Q: Which surface of the target does the binder cover?

A: The target is an HTH cro/C1-type domain-containing protein. The binder, an antibody Fv, covers a patch of helices and adjoining loops where charged side chains mix with alanines and leucines.

Q: The target sequence is: MAISYKPLWHLLVEREMNKEDLKGAANITSNIVSRMSKNSYVNLESLEKICLALDCRIEDVIEIHRNEVE

The starting Fv, numbered sequentially along each chain, is: VH: QVQLQESGPGLVKPSQTLSLTCSFSGFSEPFSYISAGWIRQPSGKGLEWLAYINLNGWGQYNPSLKSRLTISKDTSKNQVSLKITSVTAADTAVYFCARSEEQYYDYWGQGTLVTVSS VL: DIQMTQSTSSLSASVGDRVTITCRASQRISNKLAWYQQKPGKAVKLLIYYASRLYSGVPSRFSGSGSGTDYTLTISSLQQEDFATYFCQQYKASPQTFGQGTKLEIK

Here is the predicted structure of the unmutated complex.
């Protein structure tokens, strides 16, 4: 899995937010949060919602790693 | 052309609720995309962040005042509002609204003075 | 909470001087720092964001620098209109916090 949402989880901690707060702030579903927790793909619409809601840039949400095995 | 304008009561008695409104005009982006904050400044003192509201109306508050604060957004009126319950003399300040961009504030209102006095 | 300290509360200078105002964070803030100018009776103005990026319409005599916990605002050649109070703000973590301000006065 080359995609990681580790930047997002760090941002939430800095903002004193939990995953329920993320769902409320961004109007995204529990399924989307669950997929991101597993480093699975989500659609670009969901990423747009998160960036707008958290008032942040895409690099604050995702990063891509080439050295992943799986 | 871009304008934020605070509106408030000027004078409030202790224990009452302070209500503030910020009107937005002249922005090129739709108001539904605007995030905002409220910041206050007691006379001769520094700036204190009070609250933030994102484009969807989700709010976040300074923990030192959290139980007393409510921030809201009315897209039909292009307004952001702040309520502070149970005010005391310590709430006397100039109150600013400002547009948030990535959590910094690129446009500010001129501020409105609120005095809490019996 | 991240405390923002502007150790100088007041600074005297003359038109044409190079002025440096400092701001220190109690922990690292990854350049998520903004500088503001405040004049009595006027709206607060954003000068610098992301520690060093000049906001649109701000004169090029203003610049920002620093990293980690230590940040500076520099005015390369002070103008009459630059006498004001200057605040830093961190936006790395909640709650957002401001420095206490540095008042720049005419000498």
């Amino acid at each position: 899995m080359a995609i990681s949402y580790k930047p997002l989880w760090h941002l939430l901690v800095e903002r004193e937010m939990n995953k329920e707060d993320l769902k409320g702030a961004a109007n995204i579903t529990s399924n989307i949060v669950s997929r991101m927790s597993k480093n699975s793909y989500v659609n670009l619409e969901s990423l747009e919602k998160i960036c707008l809601a958290l008032d942040c840039r895409i690099e604050d949400v995702i990063e891509i790693h080439r050295n992943e095995v799986e | 052309q871009v304008q934020l304008q605070e509106s408030g009561p000027g004078l409030v008695k202790p224990s009452q609720t302070l209500s503030l409104t910020c009107s937005f005009s002249g922005f090129s982006e739709p108001f539904s995309y605007i995030s905002a904050g409220w910041i206050r400044q007691p006379s001769g003192k520094g700036l204190e962040w009070l609250a933030y509201i994102n484009l969807n109306g989700w709010g976040q508050y300074n923990p030192s005042l959290k139980s007393r604060l409510t921030i809201s957004k009315d897209t039909s009126k292009n307004q952001v509002s702040l309520k502070i319950t149970s005010v005391t003399a310590a709430d006397t300040a100039v109150y600013f609204c400002a547009r948030s961009e990535e959590q910094y504030y690129d446009y500010w209102g001129q501020g409105t003075l609120v005095t809490v006095s019996s | 909470d991240i405390q923002m300290t502007q150790s100088t509360s007041s600074l005297s200078a003359s038109v044409g001087d190079r002025v440096t105002i400092t701001c220190r964070a109690s922990q690292r803030i990854s350049n998520k720092l903004a500088w503001y100018q405040q004049k009595p009776g006027k709206a607060v103005k954003l000068l610098i964001y992301y520690a060093s990026r000049l906001y649109s319409g701000v004169p090029s005599r203003f610049s920002g620098s620093g990293s980690g916990t230590d940040y500076t605002l520099t005015i390369s050649s002070l103008q009459q209109e630059d006498f004001a109070t200057y605040f830093c703000q961190q936006y790395k973590a909640s709650p957002q916090t401001f420095g206490q301000g540095t008042k720049l006065e005419i000498k």

How are mutations judged?

A: Structures and binding outcomes alike are computed, not measured. Each round is compared with the template, the best design so far.

Q: What happens with heavy-chain G59→P and light-chain R53→S?

A: The pair is predicted to bind better and becomes the template. Light-chain R53 sits near target R57, so serine plausibly relieves repulsion. Heavy-chain position 59 has no steady contact either way. Around target D55, heavy-chain Y52 gains packing and a hydrogen bond, and the like-charged heavy-chain E101 is no longer so close. Neither mutation can be credited alone.

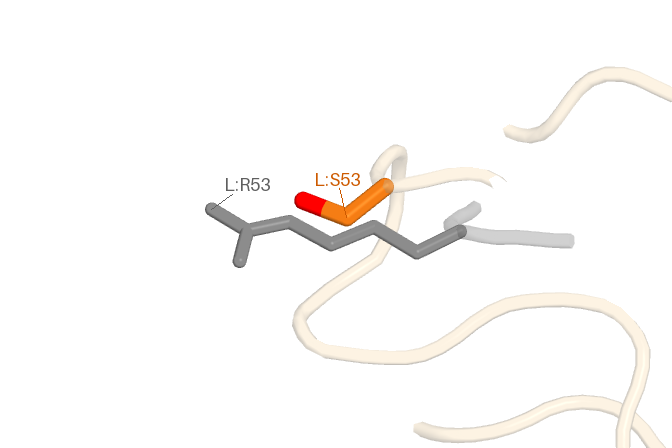
Light-chain R53→S, with the old side chain gray and the new one orange; target residues, blue in close-ups, are too distant to appear here. In every panel, a dashed line is a polar contact in that particular model; the description keeps to bonds found in a majority of the models.

Q: And heavy-chain L55→W with Q60→H?

A: This comes out far behind in the prediction. In the template, the leucine rests against target L52 and A53, while the glutamine grazes target R15 and M17. The mutant cannot be placed reliably, so crowding by tryptophan is only a guess.

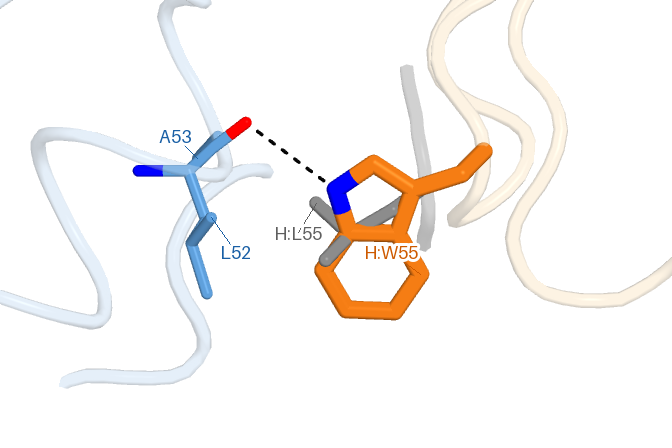
Heavy-chain L55→W with target L52 and A53.

Q: What about light-chain K32→Y and A93→N?

A: They underperform in silico. Tyrosine reduces a salt bridge with target D60 to a hydrogen bond, asparagine packs more closely against target E14, and heavy-chain Y52 stops packing against target D55. The lost charge pairing may outweigh the added contact.

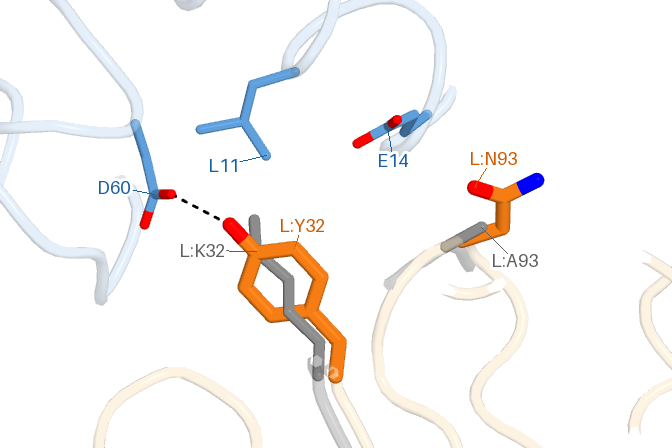
Light-chain K32→Y and A93→N with target L11, E14 and D60.

Q: How do heavy-chain L55→T and light-chain S94→G fare?

A: They are predicted to be strongly deleterious. The shorter, more polar threonine scarcely reaches target L52 and A53. Glycine keeps the backbone hydrogen bond to target E14 but gives up serine's contact with target R15. Lost packing at either site could be responsible.

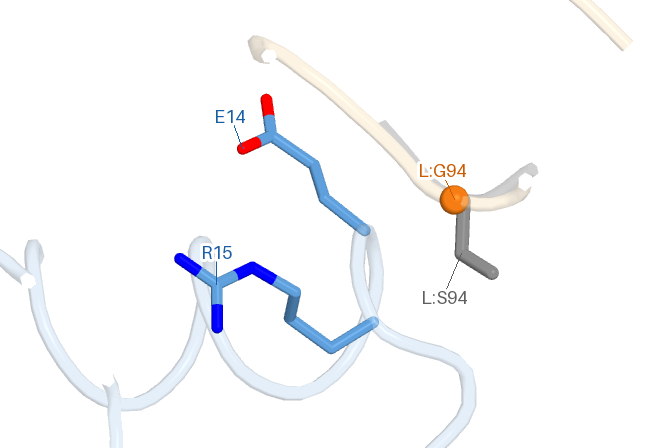
Light-chain S94→G with target E14 and R15.

Q: What of heavy-chain S100→T with light-chain S94→P?

A: That design is predicted to bind far worse. Threonine loses serine's hydrogen bond to target D55. Proline still meets target R15 but, lacking an amide hydrogen, is a poor backbone partner, and the bond to target E14 disappears. Heavy-chain E102 and Q103 also lose their backbone bonds to target D55, and new hydrogen bonds elsewhere apparently fail to compensate.

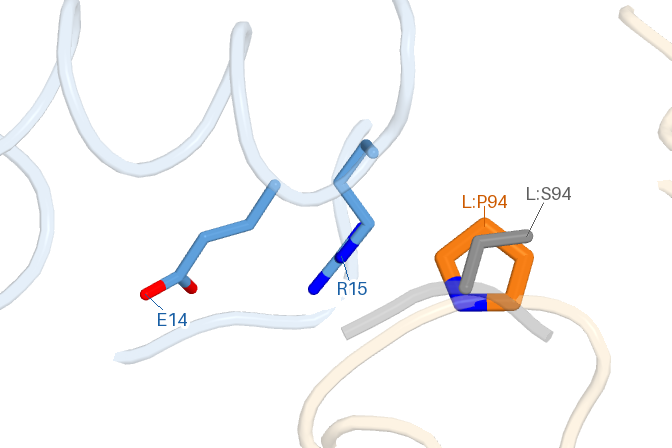
Light-chain S94→P with target E14 and R15.

Q: And heavy-chain N54→R with light-chain Y50→R?

A: They underperform severely in silico. The template's asparagine hydrogen-bonds to the backbone of target A25 and A53, and its tyrosine lies against target R57. Arginine might be too long for the first site and repelled at the second, but the modelled complex is too uncertain to tell.

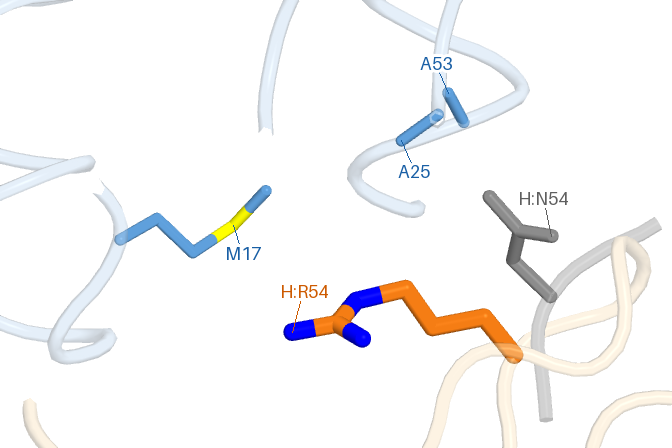
Heavy-chain N54→R with target M17, A25 and A53.

Q: What do heavy-chain Y52→M and Q60→R do?

A: They come out behind in the prediction. Methionine gives up tyrosine's hydrogen bond and packing with target D55. Arginine packs against target R15 but brings two positive charges together. Either could be costly.

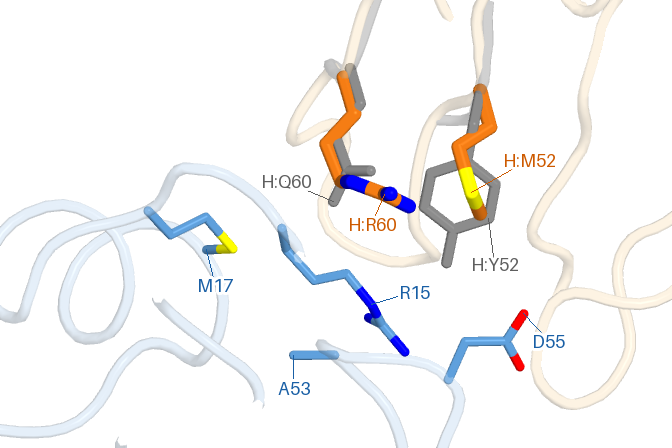
Heavy-chain Q60→R and Y52→M with target R15, M17, A53 and D55.

Q: How about heavy-chain Q60→Y with E102→Q?

A: The combination is predicted to be deleterious. Tyrosine gains packing against target M17. The new glutamine keeps the backbone bond to target D55 and contacts target D55, C56 and R57, but a hydrogen bond replaces the salt bridge to that arginine. Charge pairing may matter more here than extra packing.

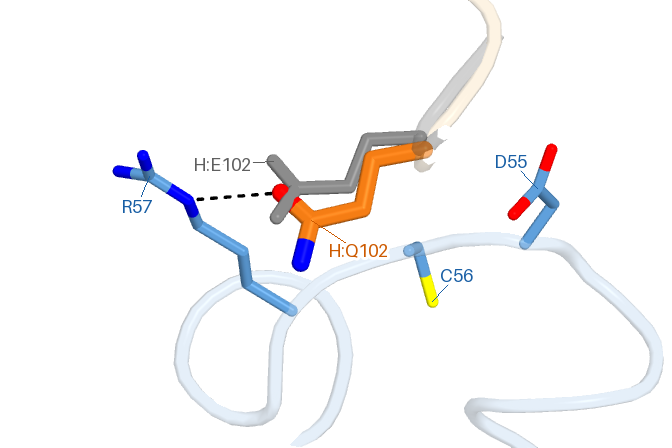
Heavy-chain E102→Q with target D55, C56 and R57.

Q: And heavy-chain Q60→M with S100→H?

A: This is predicted to bind worse. Methionine settles against target M17, and histidine both hydrogen-bonds to and packs against target D55. However, that aspartate loses its contacts with heavy-chain Y52 and its bond to the heavy-chain E102 backbone, suggesting that the larger ring displaces its neighbours.

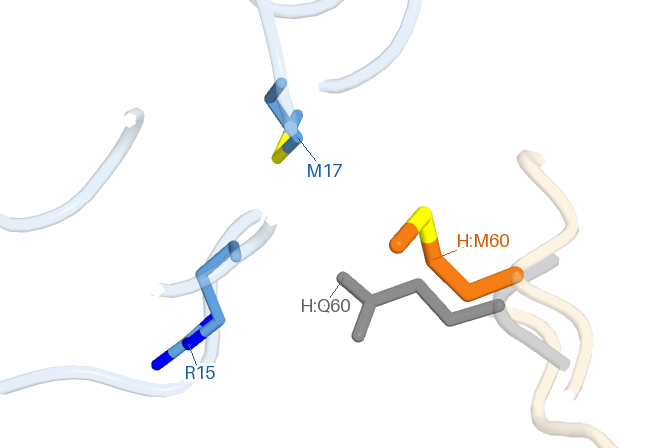
Heavy-chain Q60→M with target R15 and M17.

Q: What comes of heavy-chain Y33→R and E101→Y?

A: They outperform the template in silico and are carried forward. The contacts do not explain it well: arginine touches target L52 less than the old tyrosine does, and heavy-chain position 101 only brushes target D55 either way. Light-chain A93 gains packing against target E14. Removing negative charge near the aspartate may help.

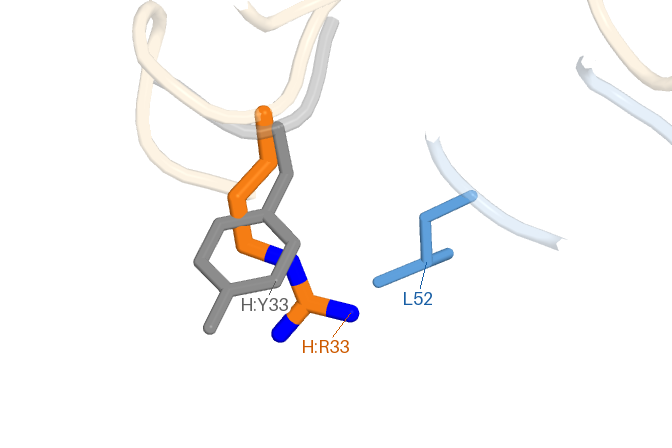
Heavy-chain Y33→R with target L52.

Q: How does the round with heavy-chain Q103→R and light-chain S94→H go?

A: It is predicted to be about neutral, so the template stays. Arginine keeps the backbone bond to target D55, but loses the side-chain bond and puts positive charge beside target R15. Histidine retains serine's contacts and adds target E16, while heavy-chain W58 and Q60 also gain contacts. Gains and losses may cancel.

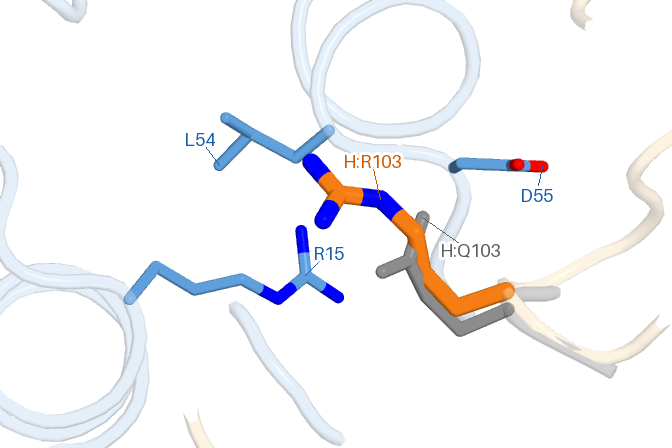
Heavy-chain Q103→R with target R15, L54 and D55.

Q: What about light-chain Y91→F and S94→Y?

A: The pair comes out ahead in the prediction and joins the template. Light-chain position 91 has no steady contact before or after. The new tyrosine, like serine, bonds backbone to backbone with target E14 and lies against target R15. Heavy-chain Q60 gains a bond to that arginine's backbone, while heavy-chain Y52 loses packing against target D55. These shifts leave the cause unclear.

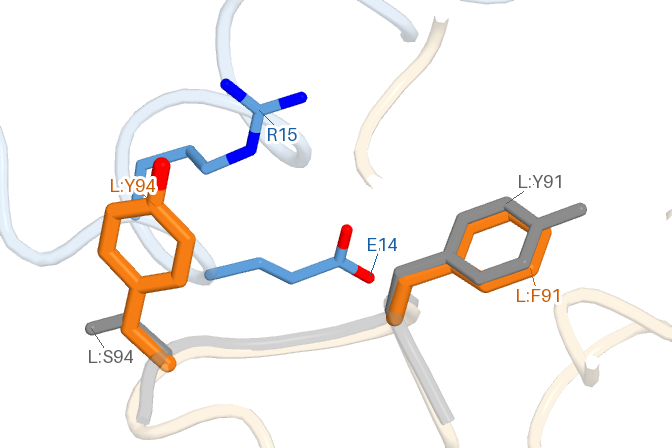
Light-chain S94→Y and Y91→F with target E14 and R15.

Q: And heavy-chain N54→M with light-chain K92→L?

A: They are predicted to bind much worse. Methionine trades hydrogen bonds to the backbone of target A25 and A53 for packing against target M17. Leucine still touches target E14 but cannot form lysine's salt bridge. Heavy-chain Q60 and Q103 lose hydrogen bonds too. Nonpolar contact seems a poor substitute for these polar interactions.

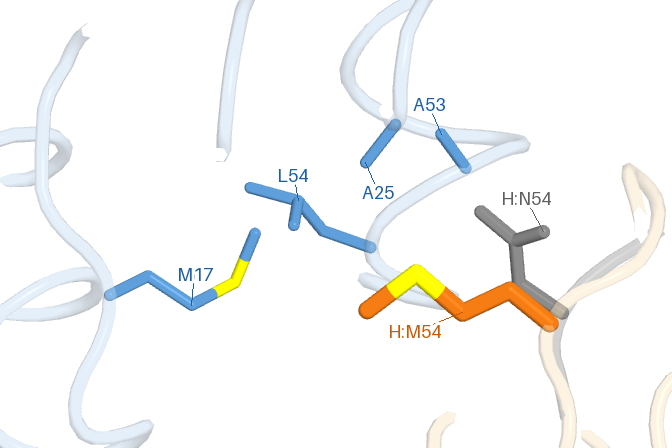
Heavy-chain N54→M with target M17, A25, A53 and L54.

Q: What happens with heavy-chain N54→S and light-chain Y94→F?

A: The design underperforms in silico. Serine, perhaps too short, loses asparagine's bonds to the target backbone and only skims target A53. Heavy-chain Y52 also loses its bond to target D55. Phenylalanine preserves tyrosine's contacts with target E14 and R15, making the serine the likelier cause.

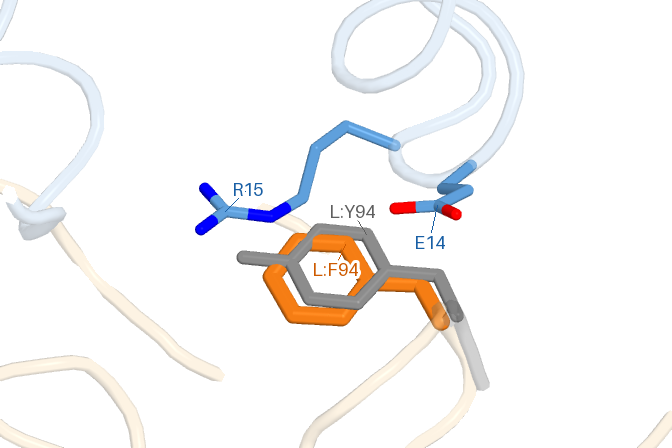
Light-chain Y94→F with target E14 and R15.

Q: And heavy-chain Q103→Y with light-chain Y94→F?

A: They come out roughly level in the prediction, leaving the template unchanged. The heavy-chain tyrosine keeps packing against target R15 and a backbone bond to target D55, but loses glutamine's other contacts with that aspartate. Phenylalanine holds the existing contacts and reaches target E16, possibly offsetting the loss.

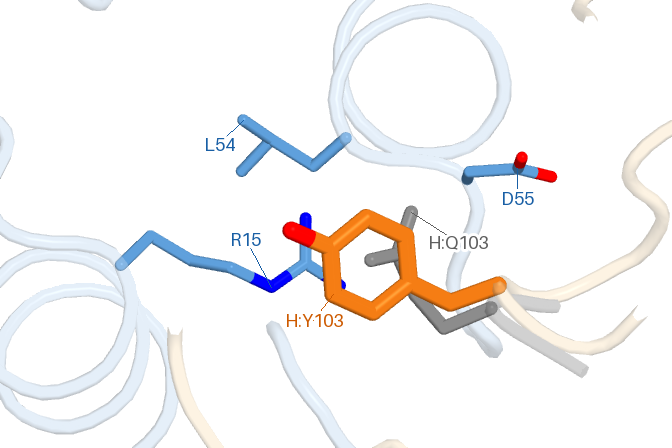
Heavy-chain Q103→Y with target R15, L54 and D55.

Q: Which design is best overall?

A: The one carrying heavy-chain Y33→R, G59→P and E101→Y with light-chain R53→S, Y91→F and S94→Y. It is predicted to bind far better than the start, with a confidently modelled interface.

Its sequence is: VH: QVQLQESGPGLVKPSQTLSLTCSFSGFSEPFSRISAGWIRQPSGKGLEWLAYINLNGWPQYNPSLKSRLTISKDTSKNQVSLKITSVTAADTAVYFCARSYEQYYDYWGQGTLVTVSS VL: DIQMTQSTSSLSASVGDRVTITCRASQRISNKLAWYQQKPGKAVKLLIYYASSLYSGVPSRFSGSGSGTDYTLTISSLQQEDFATYFCQQFKAYPQTFGQGTKLEIK

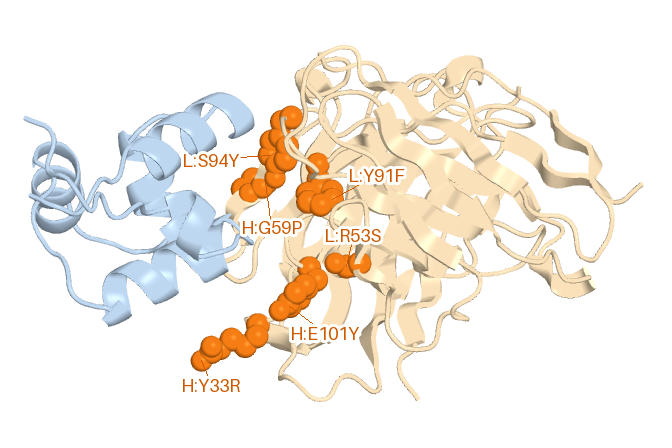
The final complex, with the target pale blue, the binder pale orange and side chains that differ from the start as orange spheres.

Q: What does this target want from a binder?

A: The mutations come in pairs, so single-position preferences are inferences. The predictions favor hydrogen bonds around target D55, from heavy-chain Y52, a small S100 and the backbones of E102 and Q103. They also favor salt bridges from heavy-chain E102 to target R57, light-chain K32 to target D60 and light-chain K92 to target E14.

Heavy-chain N54, N56 and Q60 offer amide side chains to the target's backbone, while heavy-chain L55 and W58 and light-chain Y50 supply nonpolar or aromatic packing. Light-chain position 94 accommodates aromatic residues that keep both the backbone bond to target E14 and contact with target R15.

The predictions disfavor glycine or proline there, replacing heavy-chain N54 or L55, neutralizing the salt bridges, and placing positive charge near target R57. The predicted gains come with changes that largely leave this polar network in place.